Student: The target is an ABM domain-containing protein from Chloroflexota: MAIRLIVHLQALPGKQEEMVDAYRKRVKEVRSEPGCIDFRAFQDIENPDQIVLIEGWESQESLTVHGSVPKDPSATDPQSLRTAVGHERYEYE

The starting minibinder is: GKKKLSEEELKKKIEELKKEAEELAKEKGYKNVTVRVYILDRPKKNKRYIFFAFKDKDTGELVLIVLYKFKDLNNLDDPEVTFYTPNNNYDSQ

Computed backbone of the complex, before any changes:
């Protein structure tokens, strides 16, 4: 069963550009992970301080493995630049 | 020296690590499990991660990840070993 995630993110005040730059790098790294079907970030054209992530994972197992990938302590954590304001999860095949 | 692992050498190493991971899982009480291997390479950082994901045969739930972290894509000696359980808090977006 494949997993579709749609994640709504809001940049912290004054952090819009940093958040967008961080996600440009993050999407490339996540796409190289095993079982990642797609991982894309979309900036809201009317609210440019908001990003929607659209993710595809082959299985819950691959999504859980993704959660176990070590963070790079030398890089800015994108989570430090934004709040999660909502998410949707769909099982699909 | 410039030593590059062959596909055959990598396959042999993965089988050795799989057996080790199975013993570690058994020592932690995970006896009725199947295992799947996941590989993540970070060439720009010269790093390799090998994940052994263990599922309970009866429930199909992932119960343990044994993670081997390597400092070098072409040298699999002396990896760091860590363990993850899926019921830990995690935020990966």
């Amino acid at each position: 069963m494949a997993i579709r995630l749609i994640v709504h993110l809001q940049a912290l005040p004054g952090k819009q550009e940093e958040m967008v730059d961080a996600y440009r790098k993050r999407v490339k790294e996540v796409r190289s992970e095993p079982g990642c079907i797609d991982f894309r970030a979309f900036q809201d054209i009317e609210n440019p301080d908001q990003i929607v992530l659209i993710e595809g994972w082959e299985s819950q197992e691959s999504l859980t493995v993704h959660g176990s990938v070590p963070k790079d302590p030398s890089a800015t954590d994108p989570q430090s630049l934004r709040t999660a304001v909502g998410h949707e999860r769909y099982e699909y095949e | 020296g410039k030593k590059k692992l062959s596909e055959e050498e990598l396959k042999k190493k993965i089988e050795e690590l799989k057996k080790e991971a199975e013993e570690l899982a058994k020592e932690k009480g995970y006896k009725n499990v199947t295992v799947r291997v996941y590989i993540l390479d970070r060439p720009k950082k010269n790093k390799r991660y090998i994940f052994f994901a263990f599922k309970d045969k009866d429930t199909g739930e992932l119960v343990l990840i044994v993670l081997y972290k390597f400092k070098d894509l072409n040298n699999l000696d002396d990896p760091e070993v860590t363990f993850y359980t899926p019921n830990n808090n995690y935020d990966s977006q």

How does it sit?

Tutor: Its strands lie against the target's Glu61 to Pro70 stretch and the patch from Glu29 to Pro34, while its tail reaches the target's Tyr23, Glu55 and Arg82. Every structure and binding effect here is computed rather than measured.

Student: The first step is R42K. Would the binder hold on more firmly?

Tutor: No, about as firmly, by prediction. Arg42, on the binder's first strand, hydrogen-bonds to the target's Ser32 and Glu29 backbone and forms a salt bridge with Glu33. Lysine loses these, though binder Tyr90 gains contacts elsewhere. Keeping a positive charge near those glutamates may be enough. The starting design stays.

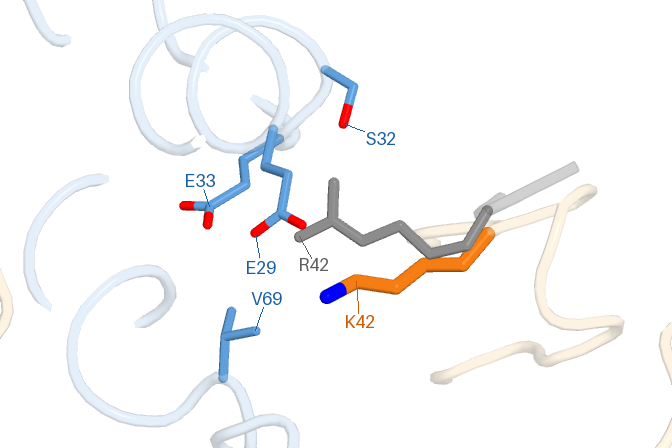
R42K near target Glu29, Ser32 and Glu33, with the old side chain gray, the new one orange and target residues blue. These views use one predicted model apiece and draw its polar contacts as dashes; only those that persist from model to model count as bonds in the text.

Student: Would Y38V/R42F help or hurt?

Tutor: It is predicted to hurt badly, leaving no reliable pose. Tyr38, also on the first strand, normally touches the target's Pro34, Glu61 and Val65. Valine is shorter, and phenylalanine cannot make Arg42's polar bonds, but the two effects can't be separated.

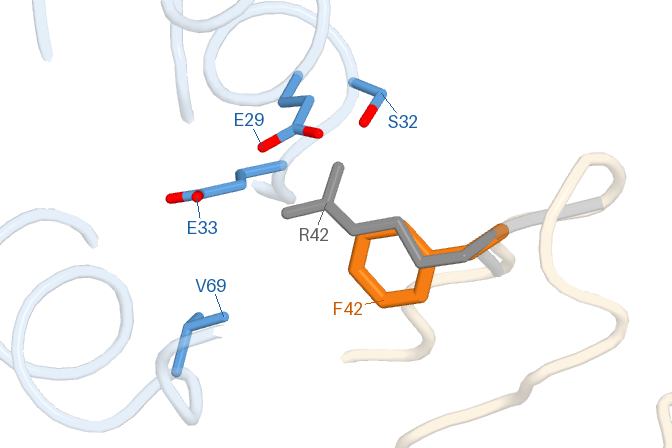
R42F overlaid on the earlier pose, near target Glu29, Ser32 and Glu33.

Student: Is L67R likely to reinforce the interaction?

Tutor: No, it is expected to undermine it severely, and the binder cannot be placed with confidence. Leu67, on the third strand, rests against the target's Pro70. That nonpolar ring probably suits leucine better than a charged neighbor.

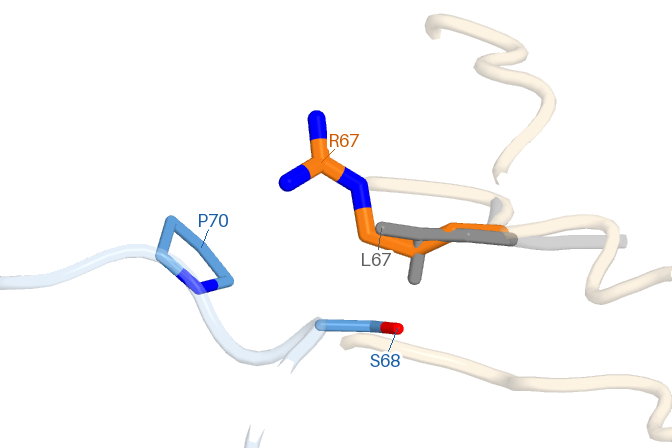
L67R beside target Ser68 and Pro70.

Student: Would R42H give a firmer hold?

Tutor: No, a far weaker one is predicted, with no dependable pose. Histidine is shorter than arginine and mostly uncharged. Since lysine is tolerated, the target's Glu29 and Glu33 seem to favor a long, positive side chain.

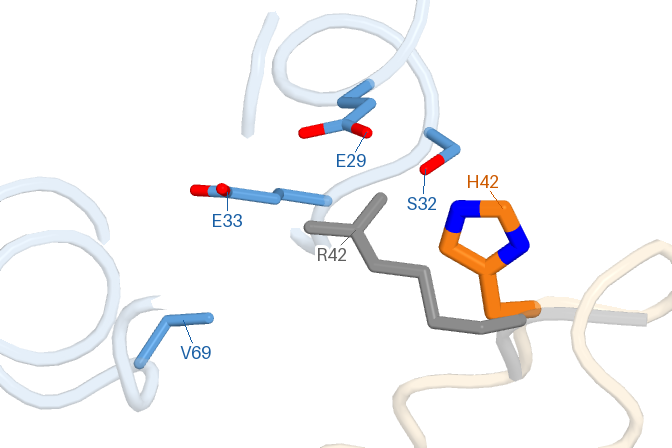
R42H overlaid on the earlier pose, near target Glu29, Ser32 and Glu33.

Student: Does Y49N help or hurt?

Tutor: It hurts greatly in the prediction, and the pose becomes uncertain. Tyr49, on the second strand, lies against the target's Pro70. Aromatic rings pair well with proline, and small, polar asparagine presumably cannot replace that surface.

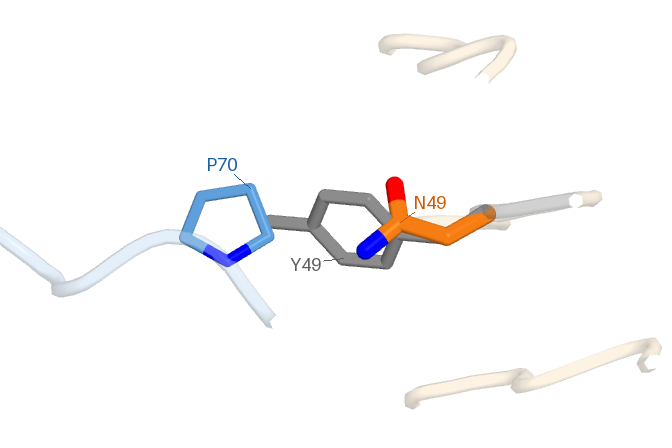
Y49N overlaid on the earlier pose, beside target Pro70.

Student: Might A53V/Q93N reinforce the interaction?

Tutor: Yes, the prediction is stronger binding. On the second strand, Ala53 only grazes the target, whereas valine nestles against its Glu61. At the binder's tip, Asn93 keeps glutamine's hydrogen bonds to the target's Tyr23, Arg82 and Glu55, adds one to His66 and touches Phe39. Binder Arg36 and Asp91 also gain salt bridges. Either mutation could be responsible, and both enter the best design so far.

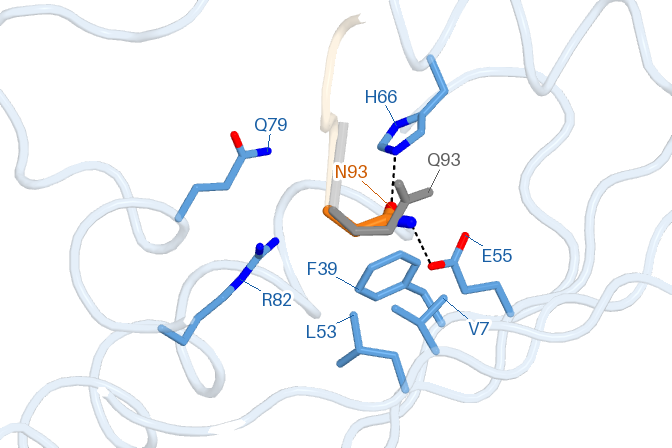
Q93N among target Phe39, Leu53, Glu55, His66 and Arg82.

Student: With Y38S/K45R, is the grip any firmer?

Tutor: No, the computed grip is about the same, so neither is kept. Serine gives up nearly all of Tyr38's contacts, while arginine, in a binder loop, preserves Lys45's salt bridges to the target's Glu29 and Asp72. The contacts don't explain why losing the ring costs so little.

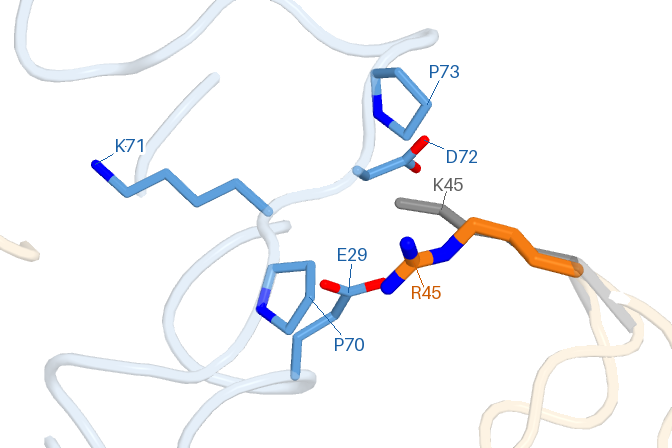
K45R near target Glu29 and Asp72.

Student: Would L67R help or hurt on this newer design?

Tutor: Again it is predicted to hurt badly, with no trustworthy pose. The changes at binder positions 53 and 93 apparently cannot make up for losing leucine against the target's Pro70.

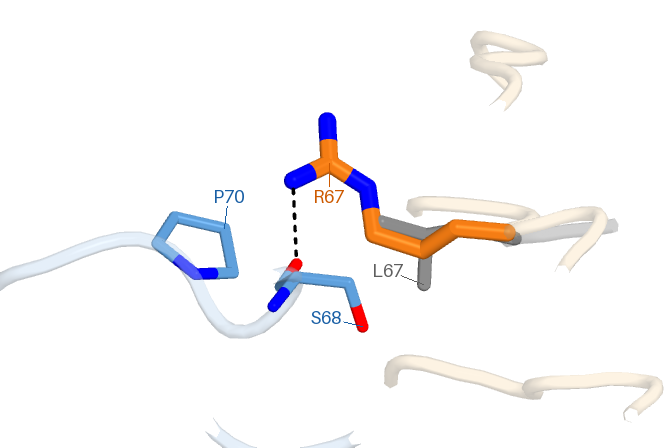
L67R next to target Ser68 and Pro70.

Student: Is Y38F likely to reinforce binding?

Tutor: Yes, it is expected to, and it joins the best design so far. Removing the hydroxyl costs a hydrogen bond to the target's Glu61, but the ring keeps touching Pro34, Glu61 and Val65 and adds Ser62. Binder Arg36 now also bonds to the target's Glu58 and Ser59. The plain ring may simply settle in better.

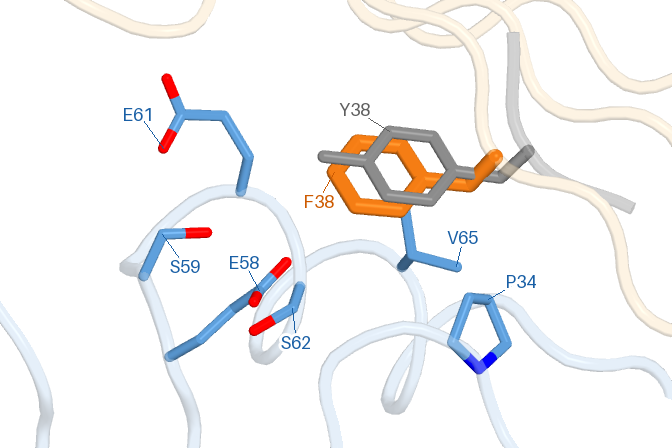
Y38F among target Pro34, Glu61, Ser62 and Val65.

Student: Would the binder hold more tightly with R36H/Y49L?

Tutor: No, far less tightly, as modelled. On the first strand, histidine loses Arg36's bonds to the target's Glu58 and Ser59. Leucine only brushes Pro70, where Tyr49 sits snugly. That fits the earlier loss with Y49N, though either mutation could contribute.

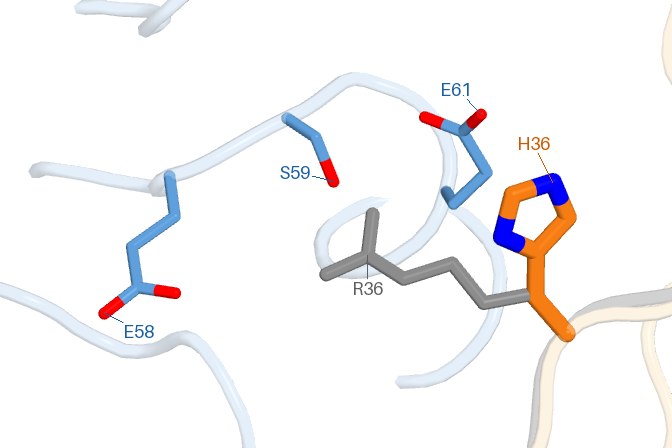
R36H near target Glu58, Ser59 and Glu61.

Student: Does Y84F help or hurt?

Tutor: Neither, really, according to the prediction, so tyrosine stays. On the fourth strand, both rings lie against the target's Ser68, suggesting the hydroxyl adds little.

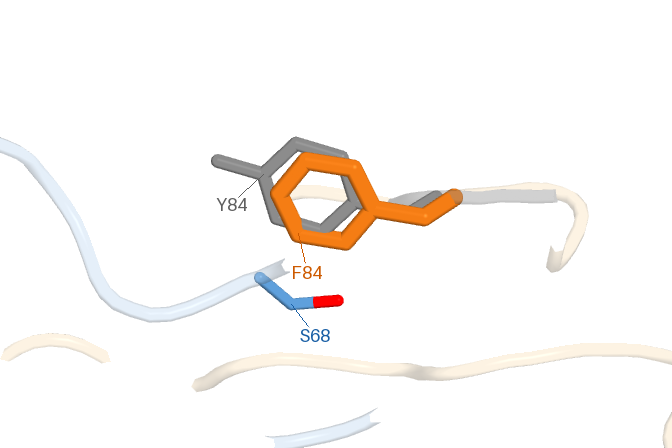
Y84F beside target Ser68.

Student: Would F38Y/D91E strengthen the interaction?

Tutor: No, it is expected to weaken it. Tyrosine regains its hydrogen bond to the target's Glu61 but loses Ser62, undoing a favorable mutation. In the tail, glutamate keeps Asp91's salt bridge to the target's Arg82, but drops its side-chain bond to Gln79 and its contact with Ala84. Glutamate's own share of the loss is unclear.

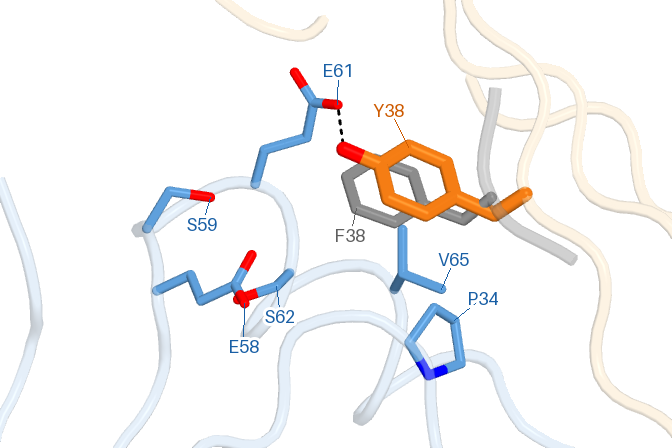
F38Y among target Pro34, Glu61, Ser62 and Val65.

Student: Does I65V make the hold firmer?

Tutor: Yes, firmer by prediction, and it is carried forward. Ile65, on the third strand, presses on the target's Thr64, while the smaller valine hardly reaches it. Binder Arg36 also loses its bonds to Glu58 and Ser59. The contacts don't account for the gain, though less bulk might ease the fit.

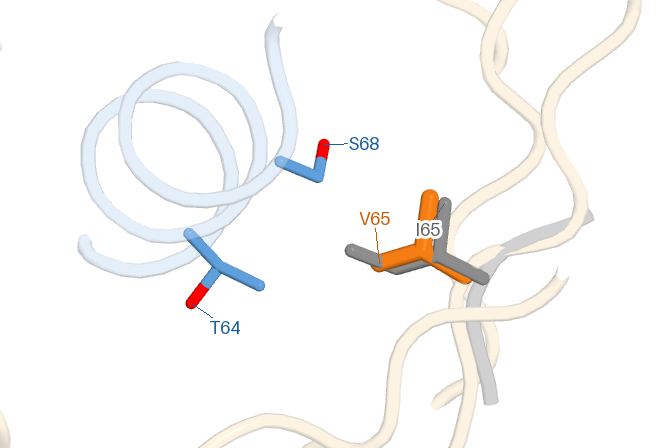
I65V near target Thr64 and Ser68.

Student: Would K45Q help or hurt?

Tutor: Neither, in the model, so lysine remains. Neutral glutamine loses the salt bridges to the target's Glu29 and Asp72. Perhaps they are worth little, as is common where water competes for the charges.

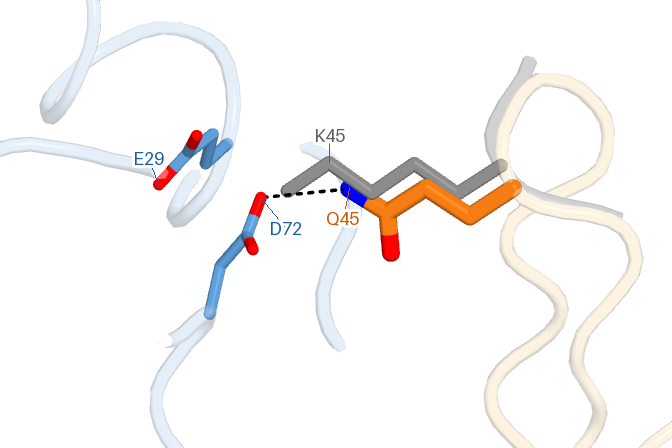
K45Q near target Glu29 and Asp72.

Student: Is L67R/S92N likely to reinforce the interaction?

Tutor: No, the prediction is weaker binding. Arginine touches the target's Pro70 and hydrogen-bonds to Ser68's backbone, but binder Lys69 loses its contact with Pro70. In the tail, Ser92 bonds to the target's Arg26 and His66; asparagine reaches both and adds Gly67, Val69 and Lys71. That may soften arginine's cost, but S92N never appears alone.

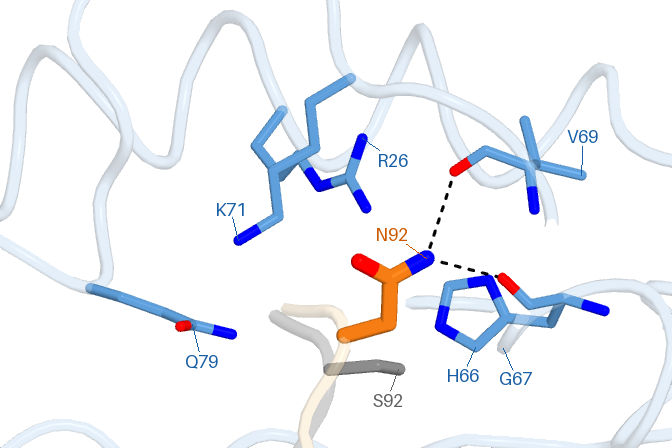
S92N among target Arg26, His66, Gly67, Val69 and Lys71.

Student: And would L67R/N88D hold more firmly?

Tutor: No, its predicted hold is far weaker. Arginine makes the same contacts, binder Lys69 again leaves the target's Pro70, and binder Arg36 loses Glu61. Loop position 88 has no lasting target contact with either side chain, so arginine is the likelier cause, given its earlier losses.

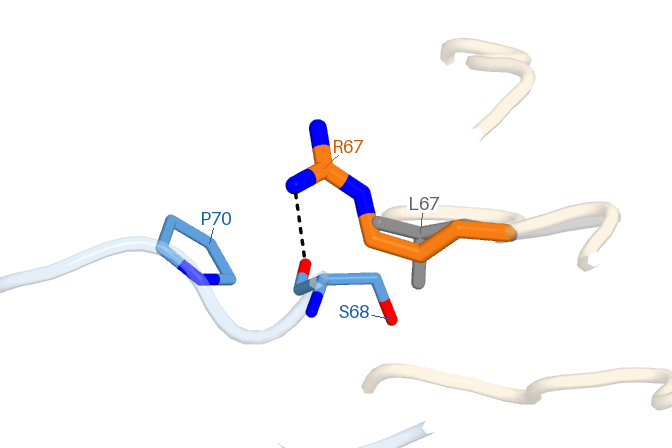
L67R alongside target Ser68 and Pro70.

Student: Which design comes out best overall?

Tutor: The one carrying Y38F/A53V/I65V/Q93N, predicted to bind far better than the start and with a confidently modelled interface: GKKKLSEEELKKKIEELKKEAEELAKEKGYKNVTVRVFILDRPKKNKRYIFFVFKDKDTGELVLVVLYKFKDLNNLDDPEVTFYTPNNNYDSN

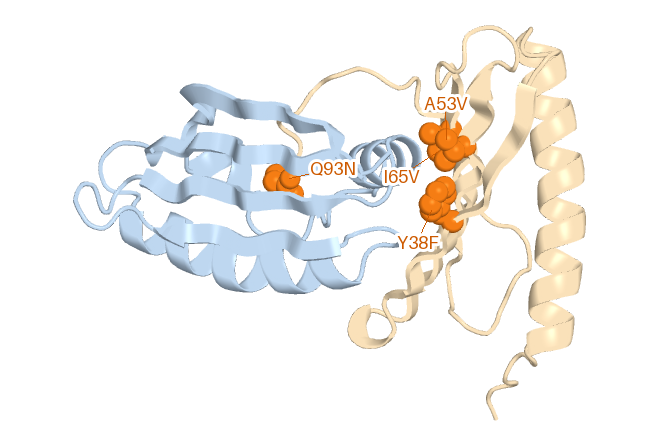
The final complex, with the target pale blue, the binder pale orange and side chains differing from the start as orange spheres.

Student: So what does this target want from a binder?

Tutor: The predictions favor a largely nonpolar strand face with charged edges. Binder Tyr49 and Leu67 cover the target's Pro70, while Leu40 and Phe51 meet its Val69. At binder position 38, phenylalanine is preferred over tyrosine, and at 65, valine over isoleucine. Position 42 favors arginine or lysine near the target's Glu29 and Glu33. Val53 and Asn93 are favored as a pair, with the polar tail bonding to the target's Arg26, Glu55, His66 and Arg82.

Binder position 45 can spare its charge, and position 84 its hydroxyl. The predictions argue against arginine at 67, histidine at 42, and giving up the aromatic ring at 49.